The target is a UPF0033 domain-containing protein from Methanomicrobiales.

Target sequence: MTKLELNVCGRSCPIPVLETRKKIREMAIGDELLIIVEYPPSKDNIIRFILRERHELCQIQEIDGKYHILIRKNGEINEPKISGFD

Starting binder: DEEDDDSIEKKLEKLLKRLKAAIDANNDGTDSDGQDQQQQQQDDDIVDAVEALAEFLLDNPGAIKILRRKLDSGKLSPPVKELLREIIDILS

Predicted complex (target, then binder):
């Protein structure tokens, strides 16, 4: 697993979502991305994109007036019946 | 008129029309006295249009060249042109 960081503070709509999308395309399934964003509308759009793409939304925190969104890249593997435990 | 190569250009124009419509709707509802909440809702429409355009450009790299030509044509409004330049810059 790789942990990556993307800071999109100071960027206006729609740039934060676009950079998030590009970054996730570069990631492997199971990698984690910490997204740092300061504007609430950009945070909401990023979260919506993450859920639409069915990635795992691990954590959202507000730290120093910025939102820290931790996600894990999902394939299509949230099926409980997949044999082999993973 | 129908399409060979022009299928890519026709799809690009459709995506640009969607983006322009989202930007125009934002201007109608977000005069200078608009609230942040109204701007957030209208920004969602712009984000959706940009995401669709970005996905198309990433899947069709040749379309970036066509988009640059459209930027030179002068038929796009300045707000749309500025946004498209930023998108190309990020995707390149």
């Amino acid at each position: 697993m790789t942990k990556l960081e993307l800071n999109v503070c100071g960027r206006s709509c729609p740039i934060p979502v676009l950079e998030t999308r590009k970054k996730i395309r570069e990631m492997a399934i199971g990698d984690e991305l910490l997204i740092i964003v300061e504007y609430p509308p950009s945070k909401d759009n990023i979260i919506r994109f993450i859920l639409r793409e069915r990635h795992e939304l691990c954590q959202i925190q507000e730290i120093d007036g910025k939102y820290h969104i931790l996600i894990r890249k999902n394939g299509e593997i949230n099926e409980p019946k997949i044999s082999g435990f993973d | 008129d129908e399409e060979d190569d022009d299928s890519i250009e026709k799809k690009l124009e459709k995506l640009l029309k969607r983006l322009k419509a989202a930007i125009d709707a934002n201007n109608d509802g977000t005069d200078s006295d608009g609230q942040d909440q109204q701007q957030q809702q209208q920004d969602d429409d712009i984000v959706d249009a940009v995401e669709a355009l970005a996905e198309f450009l990433l899947d069709n790299p040749g379309a970036i060249k066509i988009l640059r030509r459209k930027l030179d044509s002068g038929k796009l409004s300045p707000p749309v042109k500025e946004l498209l330049r930023e998108i190309i810059d990020i995707l390149s």

Every structure and effect described here comes from a computational prediction, and no binding has been measured.

Q: What happens when the starting binder takes I46S, A54I and E86L?

A: Predicted affinity increases, and this mutant becomes the current lead. The binder's Ile54 rests against target Arg21, which alanine only grazed, and its Ser46 settles against target Pro14. Binder Leu86 meets target Leu18, whereas the glutamate lay against Ile15. The added nonpolar contact plausibly outweighs the loss of a salt bridge between binder Asp44 and target Arg48, though no single change can take the credit.

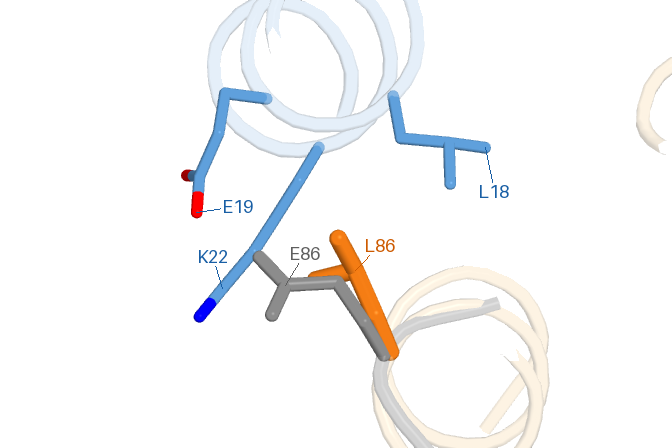
E86L near target Leu18, Glu19 and Lys22, with the old binder laid onto the new pose, the old side chain gray, the new one orange and target residues blue. Here and below, any dashes link polar atoms that lie close in one sampled model; the description keeps to bonds found in a majority of the models.

Q: How does the current lead respond to D43V, D44L and E51Q, all in helix 2?

A: The modelled interaction gets much weaker, so the changes are dropped. In the current lead, Asp43, Asp44 and Glu51 make polar links to the target's Tyr39, Asn45 and Arg52, respectively. The mutant cannot be placed reliably on the target. Removing three negative charges near an arginine-rich surface may be too costly.

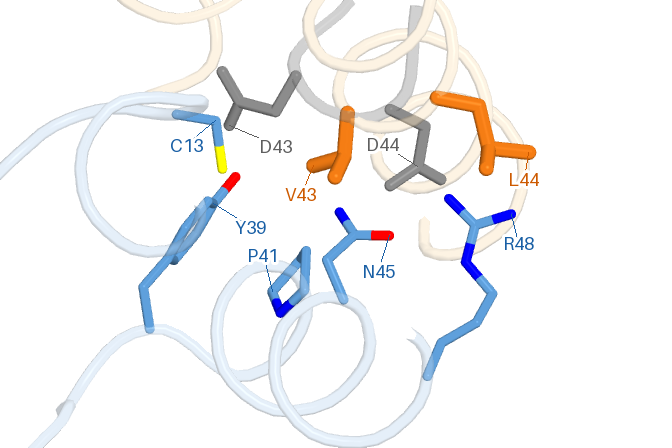
D43V and D44L with target Cys13, Tyr39, Pro41, Asn45 and Arg48.

Q: What about two aromatic side chains, D43W and L83F?

A: This pair is predicted to be severely damaging and is set aside. Binder Asp43 normally sits against target Cys13 and Tyr39, while binder Leu83, in helix 4, covers target Pro14 and Ile15. No trustworthy arrangement emerges for the mutant, so crowding by the larger rings is only a guess.

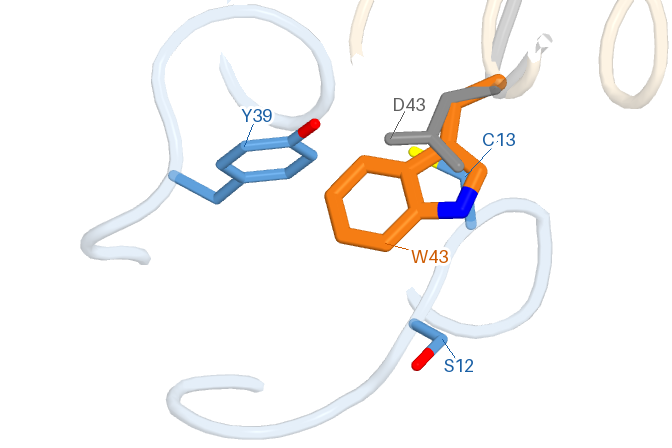
D43W, with the mutant laid onto the earlier design's pose, beside target Ser12, Cys13 and Tyr39.

Q: What do D43A and D44N do?

A: They are expected to enhance affinity, and both are kept. Binder Ala43 gives up the hydrogen bond to target Tyr39 but still touches Cys13, and binder Asn44 preserves the hydrogen bond to target Asn45. The binder's Glu51 also gains a salt bridge to target Arg21. Neither aspartate's charge seems necessary when position 43 stays small and position 44 stays polar.

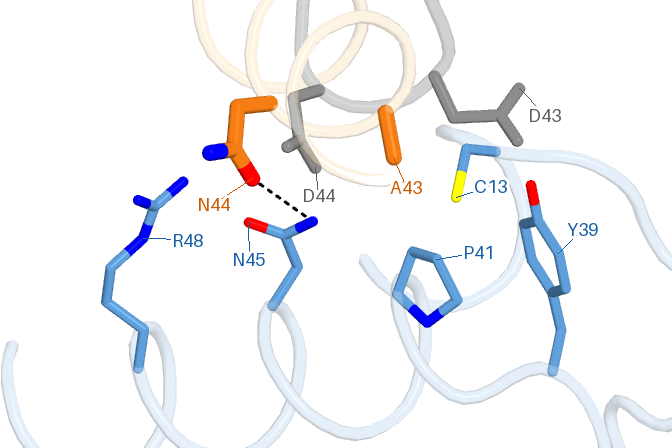
D43A and D44N among target Cys13, Tyr39, Pro41, Asn45 and Arg48.

Q: How do K14R and L83I fare?

A: The modelled interaction gets stronger, making this the current lead. Binder position 14, in helix 1, has no lasting contact with the target in either form. Binder Ile83 keeps target Pro14 and trades Ile15 for Leu18, while the binder's Glu82 picks up that Ile15 contact. Isoleucine branches closer to the backbone than leucine and may fit this nonpolar patch better, although its effect is not isolated.

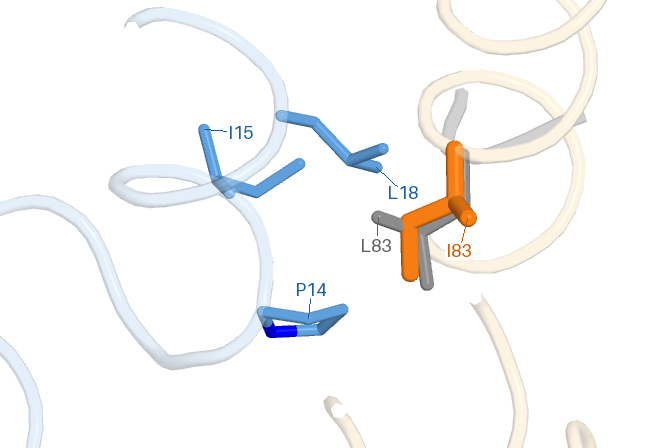
L83I next to target Pro14, Ile15 and Leu18.

Q: What is the effect of N26V with E51D?

A: The pair is predicted to be advantageous and is carried forward. In binder helix 1, Asn26 hydrogen-bonds to the backbone of target Cys13, and valine replaces that bond with nonpolar contact on the same residue. Binder Asp51 retains the salt bridge to target Arg52 despite its shorter reach. The gain could come from covering the cysteine, from a less flexible acidic side chain, or both.

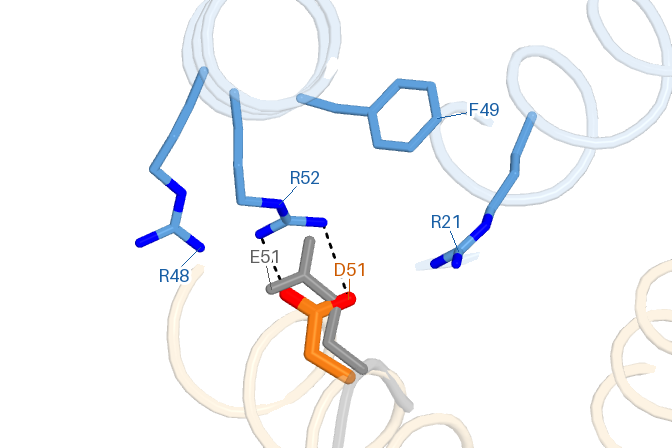
E51D with target Arg21, Arg48, Phe49 and Arg52.

Q: Where do N44V and I90A take the design?

A: Predicted affinity decreases sharply, and the current lead stands. Binder Val44 has no side-chain group that can hydrogen-bond to target Asn45. In helix 4, binder Ile90 lies across target Leu18, Arg21 and Lys22, whereas alanine keeps only the backbone hydrogen bond to target Arg25. Losses at both ends of the interface probably contribute.

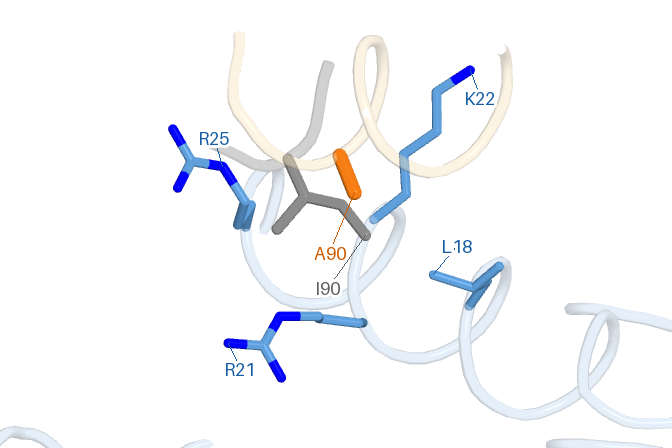
I90A beside target Leu18, Arg21, Lys22 and Arg25.

Q: What comes of N44F and E82L?

A: They are expected to reduce affinity and are not kept. Binder Phe44 leans on target Arg48 but gives up the hydrogen bond to Asn45. Binder Leu82, in helix 4, still touches target Ile15 but cannot form the glutamate's salt bridge to target Arg11. New hydrogen bonds from the binder's Gln40 and Ala43 apparently fail to make up the difference.

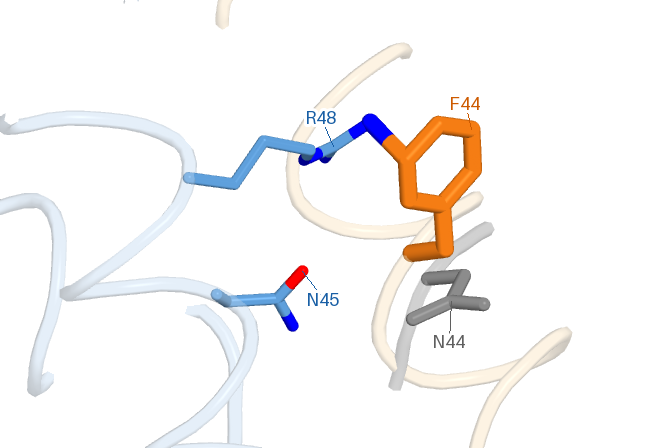
N44F alongside target Asn45 and Arg48.

Q: How about I54Y together with I90K?

A: The modelled interaction becomes far weaker, so both isoleucines stay. Binder Tyr54 loses the hold on target Arg21, and binder Lys90 brings a positive charge close to that same arginine while leaving target Leu18 and Lys22. Several other contacts disappear too, including binder Ile87 with target Leu18. Charge repulsion and poorer packing are both likely causes.

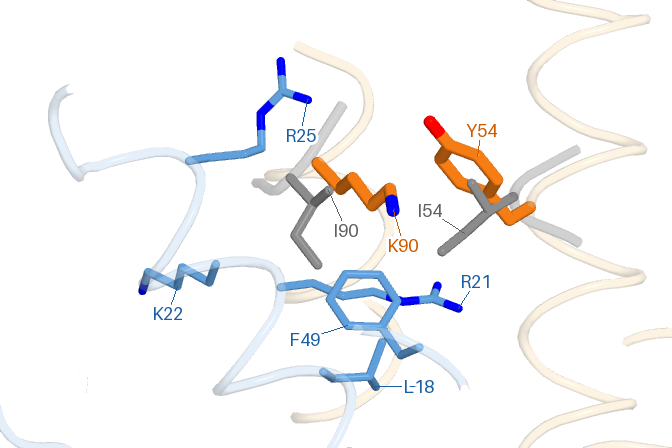
I90K and I54Y with target Leu18, Arg21, Lys22, Arg25 and Phe49.

Q: What follows from A43I and I87V?

A: Predicted affinity falls steeply, and the mutant is discarded. Binder Ile43 reaches beyond target Cys13 to Tyr39 and Pro41, and binder Val87, in helix 4, still meets target Leu18. The binder's Gln39 even gains a hydrogen bond to the target's Tyr39. These contacts do not explain the result, a reminder that touching more of the target need not mean fitting it better.

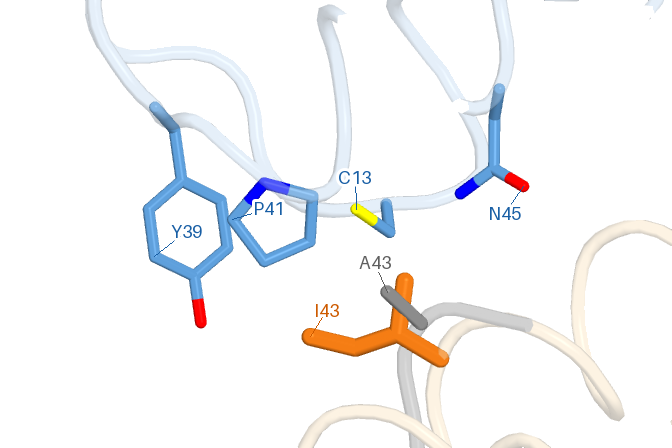
A43I near target Cys13, Tyr39, Pro41 and Asn45.

Q: And A43Y paired with E82D?

A: This mutant is predicted to be highly damaging, leaving the current lead in place. Binder Tyr43 adds contact with target Pro41, but binder Asp82 loses both the salt bridge to target Arg11 and the contact with Ile15. Aspartate has the same charge as glutamate yet may be too short here. Bulk at position 43 could also be a burden.

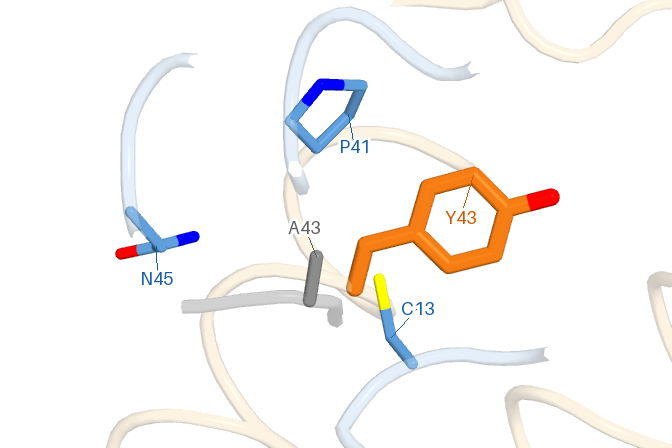
A43Y with target Cys13, Pro41 and Asn45.

Q: What happens with Q39R and V50A in helix 2?

A: Predicted affinity increases, and both changes join the current lead. Binder Arg39, like the glutamine, only brushes target Tyr39 and Pro41. Binder Ala50 keeps valine's contacts with target Pro14 and Leu18. Nearby, the binder's Ser46 gains target Cys13, while its Ile23 and Ile83 lose target Pro14 and Leu18, respectively. A smaller residue may let the helix settle differently, but the contacts give no clear explanation.

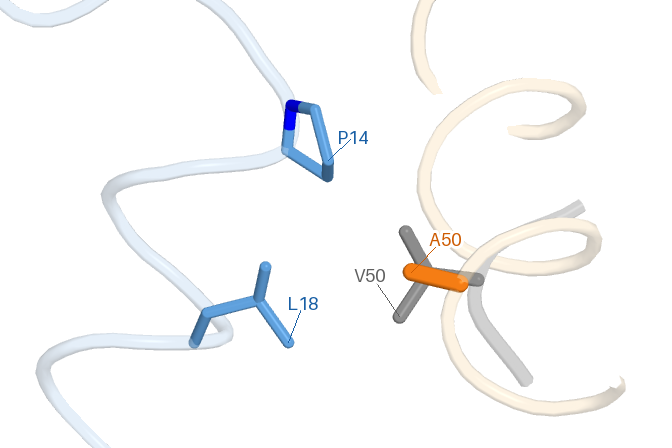
V50A beside target Pro14 and Leu18.

Q: How does helix 4 take to I83L and L86Y?

A: The pair is expected to reduce affinity greatly and is dropped. Binder Leu83 touches target Pro14 and Ile15, just as Ile83 now does. Binder Tyr86 gains a hydrogen bond to target Glu19 but loses leucine's contact with Ile15, and binder Asp89 no longer rests against target Lys22. The new bond may be poor compensation for nonpolar fit, and undoing L83I may add to the cost.

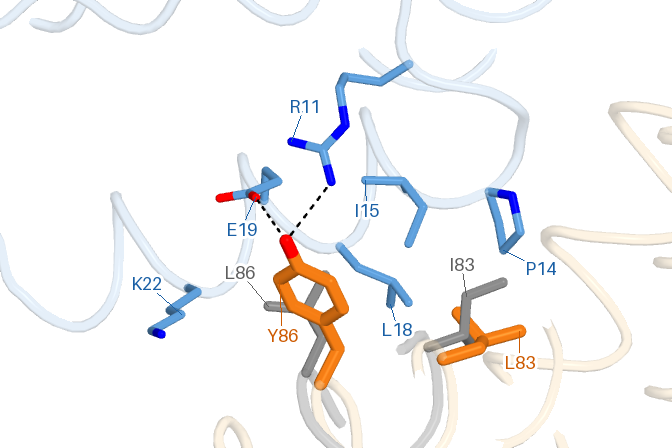
L86Y and I83L with target Arg11, Pro14, Ile15, Leu18, Glu19 and Lys22.

Q: What do K11R and R68K bring?

A: They are predicted to be tolerated, with no clear gain, and are not adopted. Binder positions 11 and 68, in helices 1 and 3, make no persistent contact with the target before or after. Both changes also preserve a positive charge.

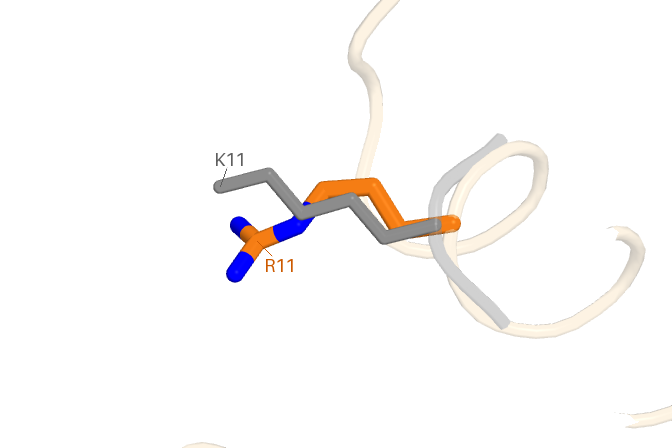
K11R on the binder, with no target residue close enough to draw.

Q: What is the result of T30I and V80L?

A: The modelled interaction stays about as strong, and the current lead is retained. Binder position 30 lies in a loop and position 80 in helix 4. Neither engages the target consistently in either form, so the extra nonpolar surface seems to find no partner there.

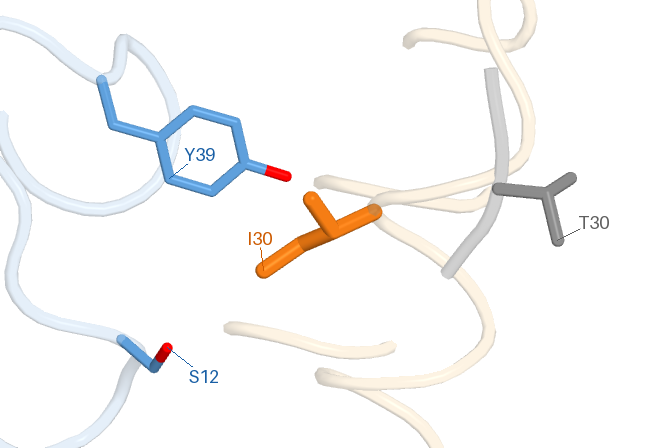
T30I, with the old binder laid onto the new pose, near target Ser12 and Tyr39.

Q: How do S7E and Q41R play out?

A: Predicted affinity is essentially unchanged, and neither change is kept. They add charges to binder helices 1 and 2, but neither the old nor the new side chains hold on to the target. That probably explains why the charges matter so little.

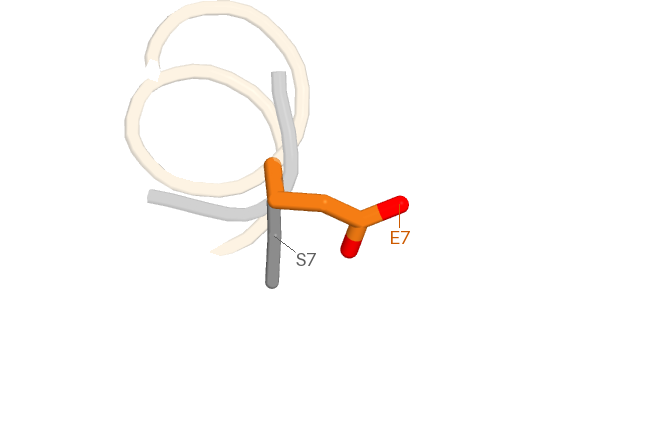
S7E on the binder, with no target residue near enough to appear.

Q: What about L58W, I83Y and I90Y together?

A: The modelled interaction weakens greatly, and the mutant is rejected. Binder Trp58, in helix 2, stays out of regular contact, as the leucine does. The binder's Tyr83 and Tyr90 extend their reach to target Leu18 and Arg25, respectively. However, its Asn44, Ser46 and Ala50 lose their respective links to target Asn45, Cys13 and Leu18. The large rings on helix 4 may be levering helix 2 out of position.

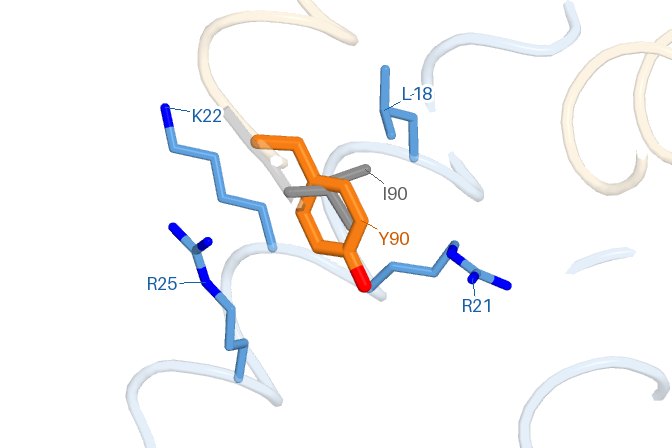
I90Y with target Leu18, Arg21, Lys22 and Arg25.

The best design overall is the one reached with Q39R and V50A, and its predicted affinity is far higher than the starting binder's. It carries K14R, N26V, Q39R, D43A, D44N, I46S, V50A, E51D, A54I, L83I and E86L.

Final binder: DEEDDDSIEKKLERLLKRLKAAIDAVNDGTDSDGQDQQRQQQANDSVDAADALIEFLLDNPGAIKILRRKLDSGKLSPPVKEILRLIIDILS

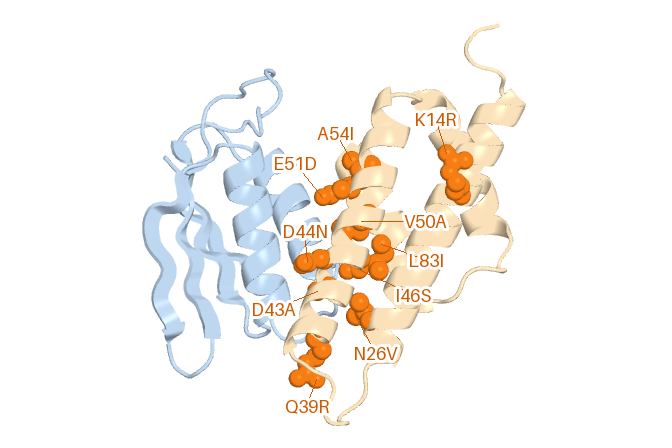
The whole final complex, with the target pale blue, the binder pale orange and the side chains that differ from the start as orange spheres.

Because every mutant combines changes, the preferences of individual positions are inferences. At the center, the predictions favor aliphatic side chains from binder helices 2 and 4 covering the target's Pro14, Ile15, Val17 and Leu18. The binder's Val47, Ala50, Ile83, Leu86 and Ile87 supply that surface, and its Ile54 and Ile90 extend it to target Arg21. Around target Cys13, compact binder residues are preferred: Val26, Ala43 and Ser46.

At the rim, the predictions favor polar partners with suitable charge and reach. Binder Asn44 hydrogen-bonds to target Asn45, and the binder's acidic residues meet the target's basic ones: Asp48 with Arg48, Asp51 with Arg21 and Arg52, Glu82 with Arg11, and Asp89 with Lys22.

The predictions argue against large or branched hydrophobic residues at binder position 43, nonpolar ones at 44, and aromatic rings at 54, 83, 86 or 90. They also disfavor mutants that shorten or neutralize binder Glu82, trim its Ile87 or Ile90, or put a positive charge beside target Arg21. In these models, a close fit counts for more than a bigger side chain.